Side-chain changes in a minibinder against a phage protein

The target was a phage protein, with this sequence: MSNWILDHVIDSIKSKIVAKEEFIKVCELERNKFQAWPDTEDTYEVKNNEYWRVAKAMAEVQLKEYRDELREINDMLQEDSKQYDILYDVVNDNIPCVGVI

The starting minibinder had this sequence: LSPAFRAALQRIVDEVQDKIDPEVVEAFRRVIRGQPFELPEKAPNVEPAMEAVIDAIREFRAIGGPEARNNVLSLKTLLILLRRRLRRAQQ

Predicted structure:
Amino acid sequence: MSNWILDHVIDSIKSKIVAKEEFIKVCELERNKFQAWPDTEDTYEVKNNEYWRVAKAMAEVQLKEYRDELREINDMLQEDSKQYDILYDVVNDNIPCVGVI
Amino acid sequence: LSPAFRAALQRIVDEVQDKIDPEVVEAFRRVIRGQPFELPEKAPNVEPAMEAVIDAIREFRAIGGPEARNNVLSLKTLLILLRRRLRRAQQ
């Protein structure tokens, strides 16, 4: 865990996740200000309800993308850190009896 | 970043910079400078950038050493981000 640059990249993604989660909450609150009546002719209410429904759905797709980005980066780092830790231990003689594979 | 690694990555970037989004070029330059980086939400035509990252990973692995490991991790992170942009563009 010696890569402060990647820590900052990860924190940037985490910040985008938090912001998107907050925006999704806003979308739902704004959508609830407008009724989606099945048989209504009130295009203003229906159009605004639909606008915020779509905005929320798009934000949810983006949120999943950010979460998937973060997971993939963390998975890559865990595999590499595990291998690095094993090699580091062998080189530094921290394991008195080293099994060579 | 050592002068040799910086020069190698800069040469790779120079070959593709006119083919890719300027914000993607900036992400490469931040890797060269040893700085945090990010990509725009949408980035078209990322395949040349992905090829450049793969080439850079290969060069750094061939050189080896402890500096190469951290540079490869940064490049792998950039590759992950680029591949996700490619998938978005193909939808």

All complexes described here were modelled, and the binding outcomes are predictions from those models rather than measurements.

1. The first trial applied Glu38Asp/Ile80Leu to the starting design, the initial parent. The binder's loop residue Glu38 had bonded to target Ser12 and Lys16, and Ile80, on helix 4, had rested against target Glu72, Ile73 and Met76. Relative to the parent, predicted binding was worse. Asp38 kept the Lys16 salt bridge but lost Ser12, and Leu80 lost Met76. Shorter reach and altered branching may have outweighed contacts gained elsewhere.

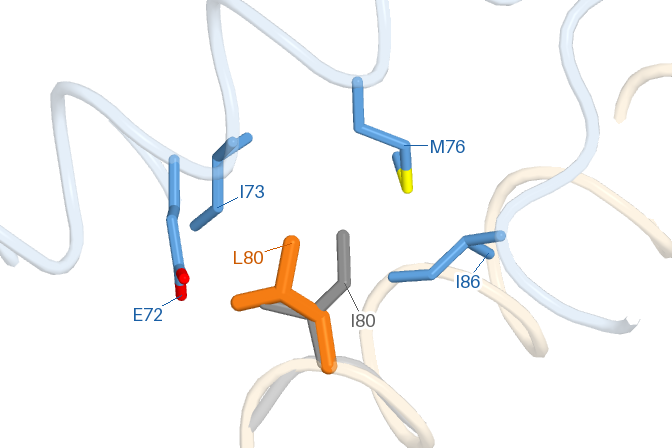
Ile80Leu near target Glu72, Ile73 and Met76, with the old side chain gray, the new one orange and target residues blue. Dashes in these pictures mark polar contacts in a single prediction; the text goes by what most predictions agree on, which may be fewer bonds.

2. Phe37Arg/Arg85Gln altered a loop ring lying on target Ile5, Leu6 and Val9, and a helix 4 arginine paired with target Glu69. The changes pushed predicted binding sharply downward. No reliable complex emerged, plausibly because a charge had entered a hydrophobic patch while a salt bridge was removed.

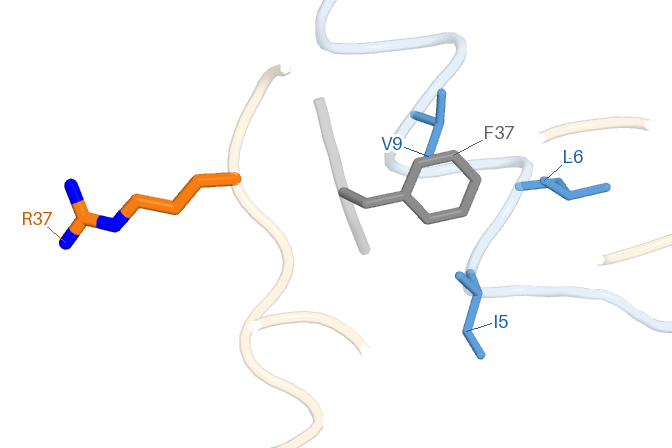
Phe37Arg overlaid on the parent's pose, beside target Ile5, Leu6 and Val9.

3. In Gly34Ala/Leu73Tyr, the loop glycine had grazed target Trp4 and Ile5, and the helix 4 leucine had packed against target Leu77 and Asp80. Predicted binding deteriorated greatly, and the binder's placement became uncertain. Tyrosine may have been too bulky, or the loop may have needed glycine's flexibility.

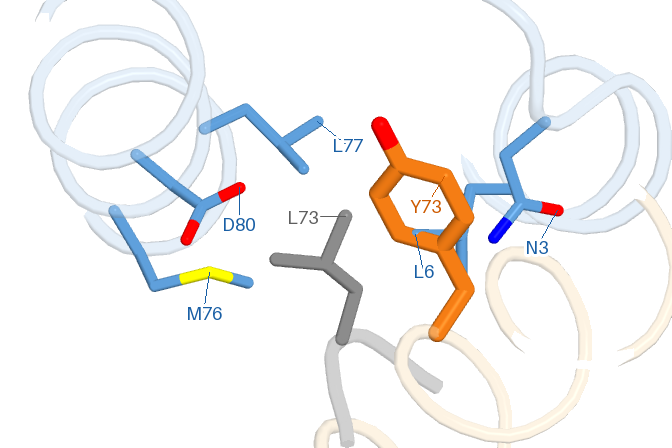
Leu73Tyr overlaid on the parent's pose, near target Met76, Leu77 and Asp80.

4. Leu39Asp/Arg69Lys/Arg84Lys replaced a loop leucine with no stable target contact and two helix 4 arginines. Arg69 had bonded to target Asp80, and Arg84 to target Glu65, Asp68 and Glu72. This variant was predicted to be far worse than the parent and had no dependable pose. Lysine keeps the charge but lacks arginine's broad hydrogen-bonding group, although Asp39 could equally have disturbed the loop.

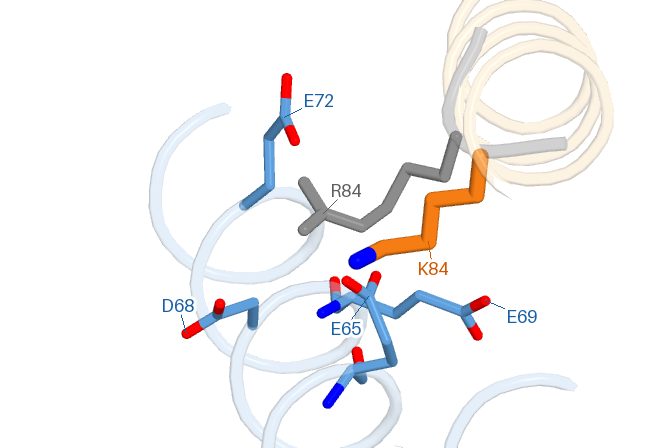
Arg84Lys overlaid on the parent's pose, among target Glu65, Asp68, Glu69 and Glu72.

5. Glu38Met/Leu81Gln/Arg84Glu altered the binder's link to target Ser12 and Lys16, a helix 4 leucine against target Glu69, and the arginine facing the acidic cluster. The changes drove predicted binding steeply down, leaving no convincing complex. Glu84 was probably repelled by the surrounding carboxylates, and Met38 could not form a salt bridge.

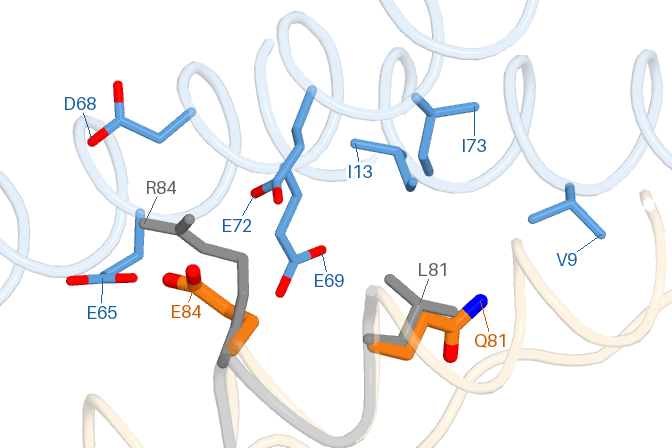
Arg84Glu and Leu81Gln overlaid on the parent's pose, near target Glu65, Asp68, Glu69, Glu72 and Ile73.

6. Pro66Glu/Arg84Phe changed a helix 4 proline that made no lasting target contact, along with the same arginine. Predicted binding improved greatly, and this design became the parent. Glu66 met target Met1, and Phe84 lay against target Asp68, Glu69 and Glu72. The binder shifted, bringing its Phe5 and Val31 onto target Ile5 and its Phe37 onto target Trp4. This added hydrophobic packing may explain the gain, which could not be assigned to either change alone.

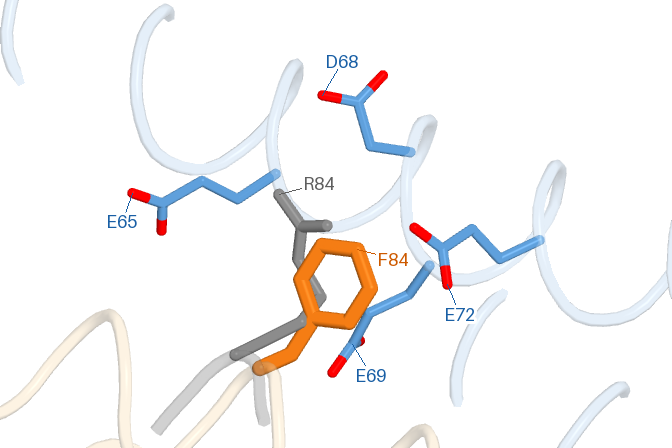
Arg84Phe with the old binder overlaid on the new pose, beside target Glu65, Asp68, Glu69 and Glu72.

7. Phe37Asn/Leu86Tyr replaced the ring now covering target Trp4, Ile5, His8 and Val9, and a helix 4 leucine without steady contact. Against the new parent, predicted binding was far worse. The pose moved, Asn37 retained only the backbone hydrogen bond to target His8, and Tyr86 found no partner. Loss of the ring's packing was the likeliest cause.

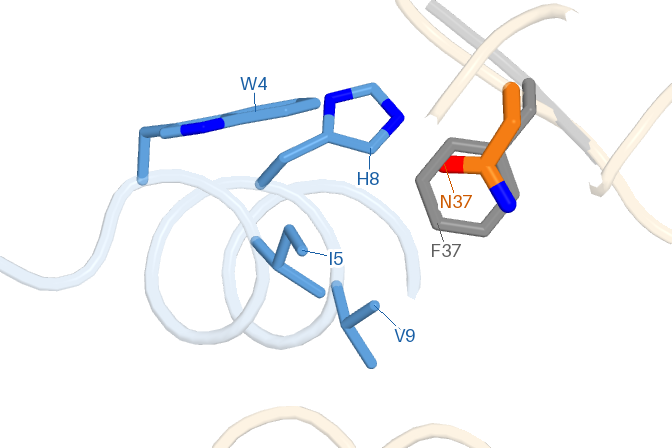
Phe37Asn beside target Trp4, Ile5, His8 and Val9.

8. In Arg61Tyr/Leu78Glu, the helix 3 arginine had only brushed target Tyr84, and the helix 4 leucine target Ile5. The pair pushed predicted binding far downward, and no pose could be trusted. Such slight contacts did not explain the loss, though a charge at position 78 may have unsettled the binder's own fold.

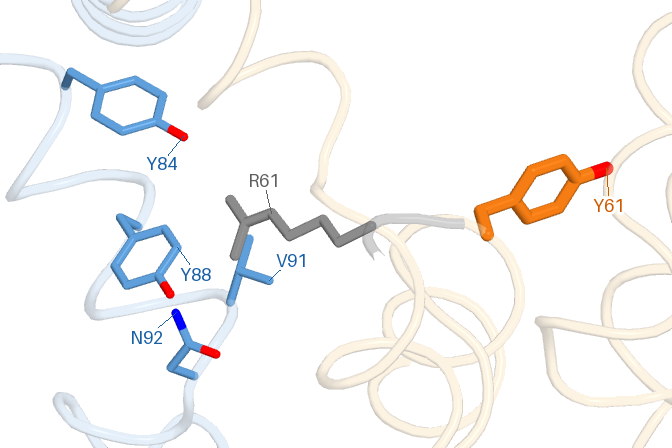
Arg61Tyr overlaid on the parent's pose, near target Tyr84, Tyr88, Val91 and Asn92.

9. Gly34Ala/Glu66Lys/Ile80Val changed residues that had, respectively, skimmed target Trp4, touched target Met1, and packed on target Glu72, Ile73 and Met76. Predicted binding deteriorated markedly. In a shifted pose, Ala34 and Lys66 made no steady contact, and Val80 scarcely reached Met76. Valine was probably too small for this site, though the other changes may have contributed.

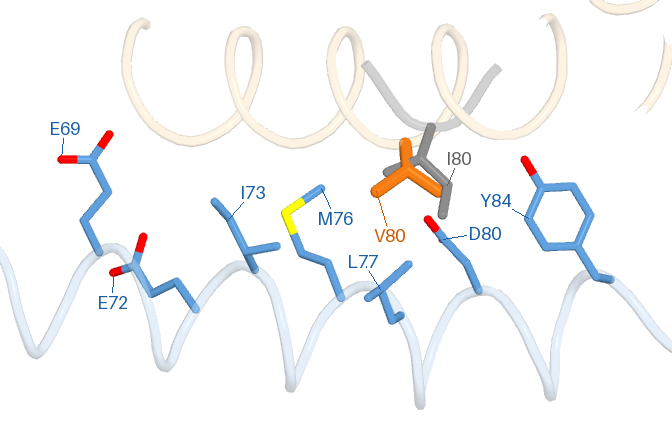
Ile80Val near target Glu72, Ile73 and Met76.

10. Leu1Pro/Thr77Val/Phe84Arg altered the binder's first residue, which lay on target Trp4, a helix 4 threonine against target Leu6 and Val9, and the ring on the acidic cluster. Predicted binding was better than for the parent, which this design replaced. As the pose adjusted, Pro1 only grazed Trp4 and Val77 packed on Val9. Arg84 formed salt bridges with target Glu65 and Glu72, and binder Arg69 paired with target Asp80. Restored charge pairing and a nonpolar residue at 77 may both have helped. The result also suggested that Phe84 had not been essential to the earlier gain.

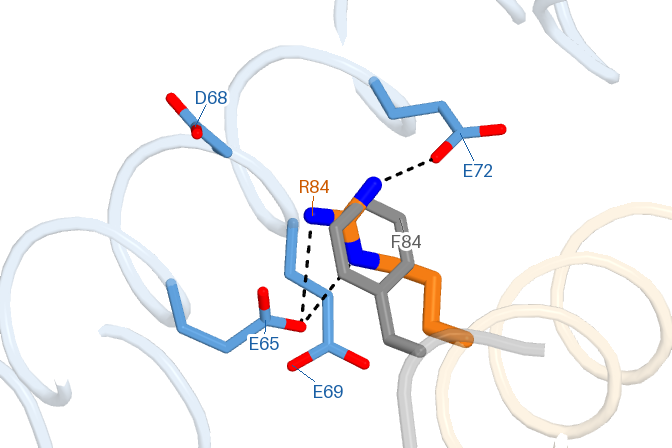
Phe84Arg among target Glu65, Asp68, Glu69 and Glu72.

11. Gln35Val/Phe37Val/Glu41Met fell within the binder's loop. Gln35 had brushed target Trp4, Phe37 had covered the patch from target Trp4 to Val9, and Glu41 had bonded to target Lys16 and Tyr66. The changes sent predicted binding sharply downward. Val35 still skimmed Trp4, Val37 hardly reached target His8, and Met41 kept only packing on Tyr66. Binder Glu38 also lost its bonds, suggesting that the loop had loosened as a whole.

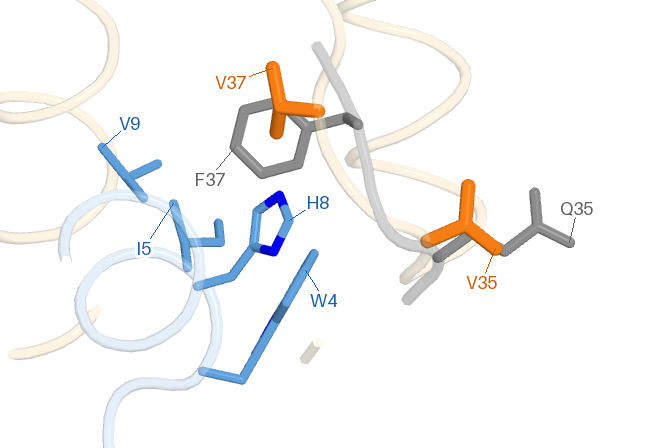
Phe37Val and Gln35Val beside target Trp4, Ile5, His8 and Val9.

12. In Pro36His/Ile80His, the loop proline had lightly touched target His8, and the isoleucine had sat against target Glu72, Ile73 and Met76. Predicted binding deteriorated severely. His36 packed on His8 and His80 hydrogen-bonded to Glu72, but the Met76 contact disappeared, as did the salt bridges of binder Glu41 and Arg69. The new contacts apparently could not offset these losses.

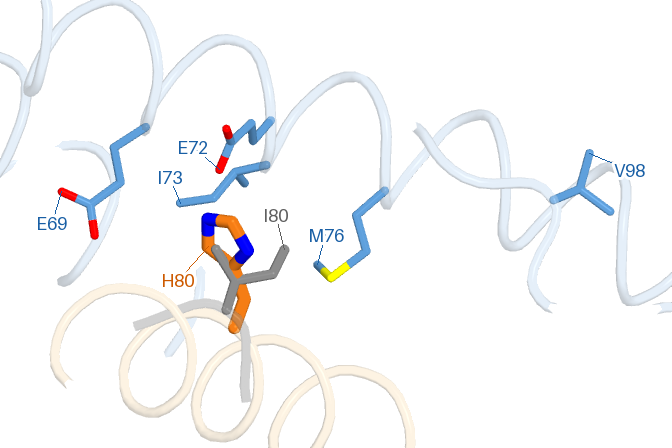
Ile80His near target Glu72, Ile73 and Met76.

13. Glu67Met/Arg83Ala replaced helix 4 residues in marginal contact with target Met1 and Glu72, respectively. Compared with the parent, predicted binding was far worse. Neither new residue engaged the target. The binder shifted, drawing its Phe5 and Val31 off target Ile5 and its Phe37 off target Trp4. That packing had appeared in trial 6 and its loss may have mattered, but the contacts did not explain the shift.

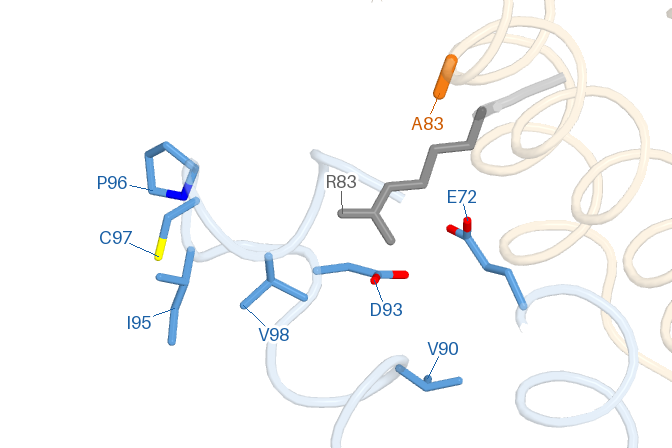
Arg83Ala near target Glu72, Val90, Asp93 and Ile95.

14. Leu73Ile/Arg83Lys made conservative changes to the leucine against target Asp80 and the arginine at the edge of target Glu72. They moved predicted binding in neither direction appreciably, and the parent was retained. Ile73 kept the Asp80 contact, and Lys83 formed a salt bridge with Glu72. Preserving size and charge seemed sufficient here.

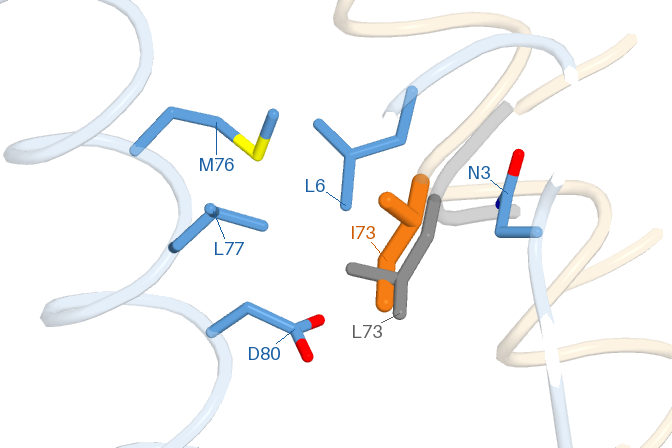
Leu73Ile near target Met76, Leu77 and Asp80.

15. Asn70Glu/Ile80Arg altered a helix 4 asparagine that packed on target Met1 and Asn3 and hydrogen-bonded to the latter, together with the isoleucine on target Glu72, Ile73 and Met76. Predicted binding deteriorated greatly. Glu70 kept only a hydrogen bond to Asn3, and Arg80 touched only Met76. A long, charged side chain probably fitted this largely nonpolar site poorly, and position 70 had lost packing too.

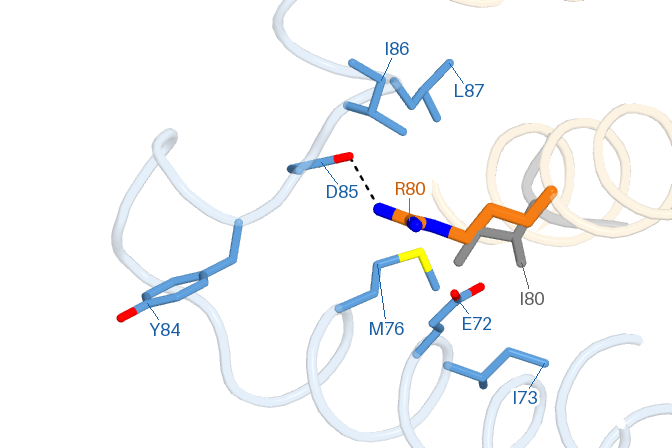
Ile80Arg near target Glu72, Ile73 and Met76.

16. Leu81Asn/Arg88Phe replaced a leucine now on target Val9 and a helix 4 arginine paired with target Glu65 and Glu69. Predicted binding was worse than for the parent. Asn81 hydrogen-bonded to Glu69, Phe88 packed on target Gln62, Glu65 and Tyr66, and helix 3 reached target Ile101. These gains apparently fell short of replacing the Val9 packing and the salt bridges lost at binder positions 41, 69 and 88.

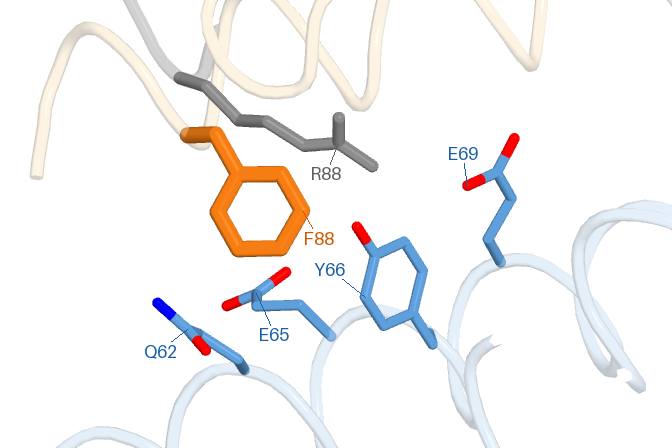
Arg88Phe beside target Gln62, Glu65, Tyr66 and Glu69.

The best design was that of trial 10, which carried Leu1Pro/Pro66Glu/Thr77Val relative to the start. It had a confidently modelled interface and was predicted to bind far better than the starting design.

Its sequence was: PSPAFRAALQRIVDEVQDKIDPEVVEAFRRVIRGQPFELPEKAPNVEPAMEAVIDAIREFRAIGGEEARNNVLSLKVLLILLRRRLRRAQQ

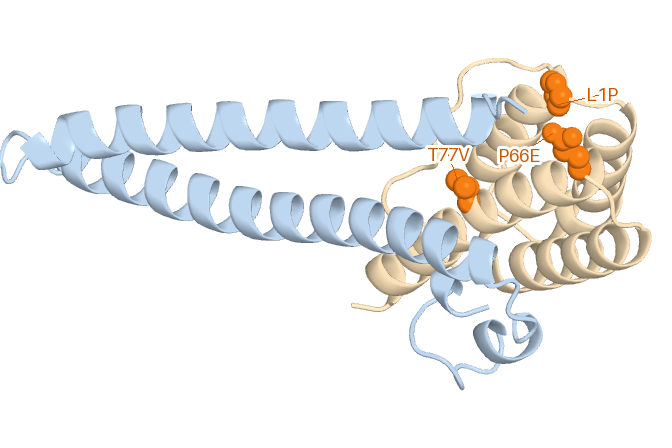
The final complex, with the target pale blue, the binder pale orange and the side chains that differ from the start as orange spheres.

Because the changes were always combined, the preferences at single positions remained inferences. The predictions favored hydrophobic cover for the target's N-terminal helix, with an aromatic ring at binder position 37, Phe5 and Val31 against target Ile5, and Val77 and Leu81 against target Val9. They also favored isoleucine at binder position 80, between target Glu72, Ile73 and Met76, and leucine or isoleucine at 73.

Around this packing, the favored design matched the target's charges. Binder Glu38 and Glu41 faced target Lys16, binder Arg69 faced target Asp80, and binder Arg84, Arg85 and Arg88 faced the acidic stretch from target Glu65 to Glu72, although phenylalanine was also accommodated at 84. Binder Glu66 and Asn70 met the target's N-terminus. The predictions argued against small or polar residues at binder position 37, any of the tested replacements for Ile80, an acid at 84, and trading established salt bridges for new contacts elsewhere.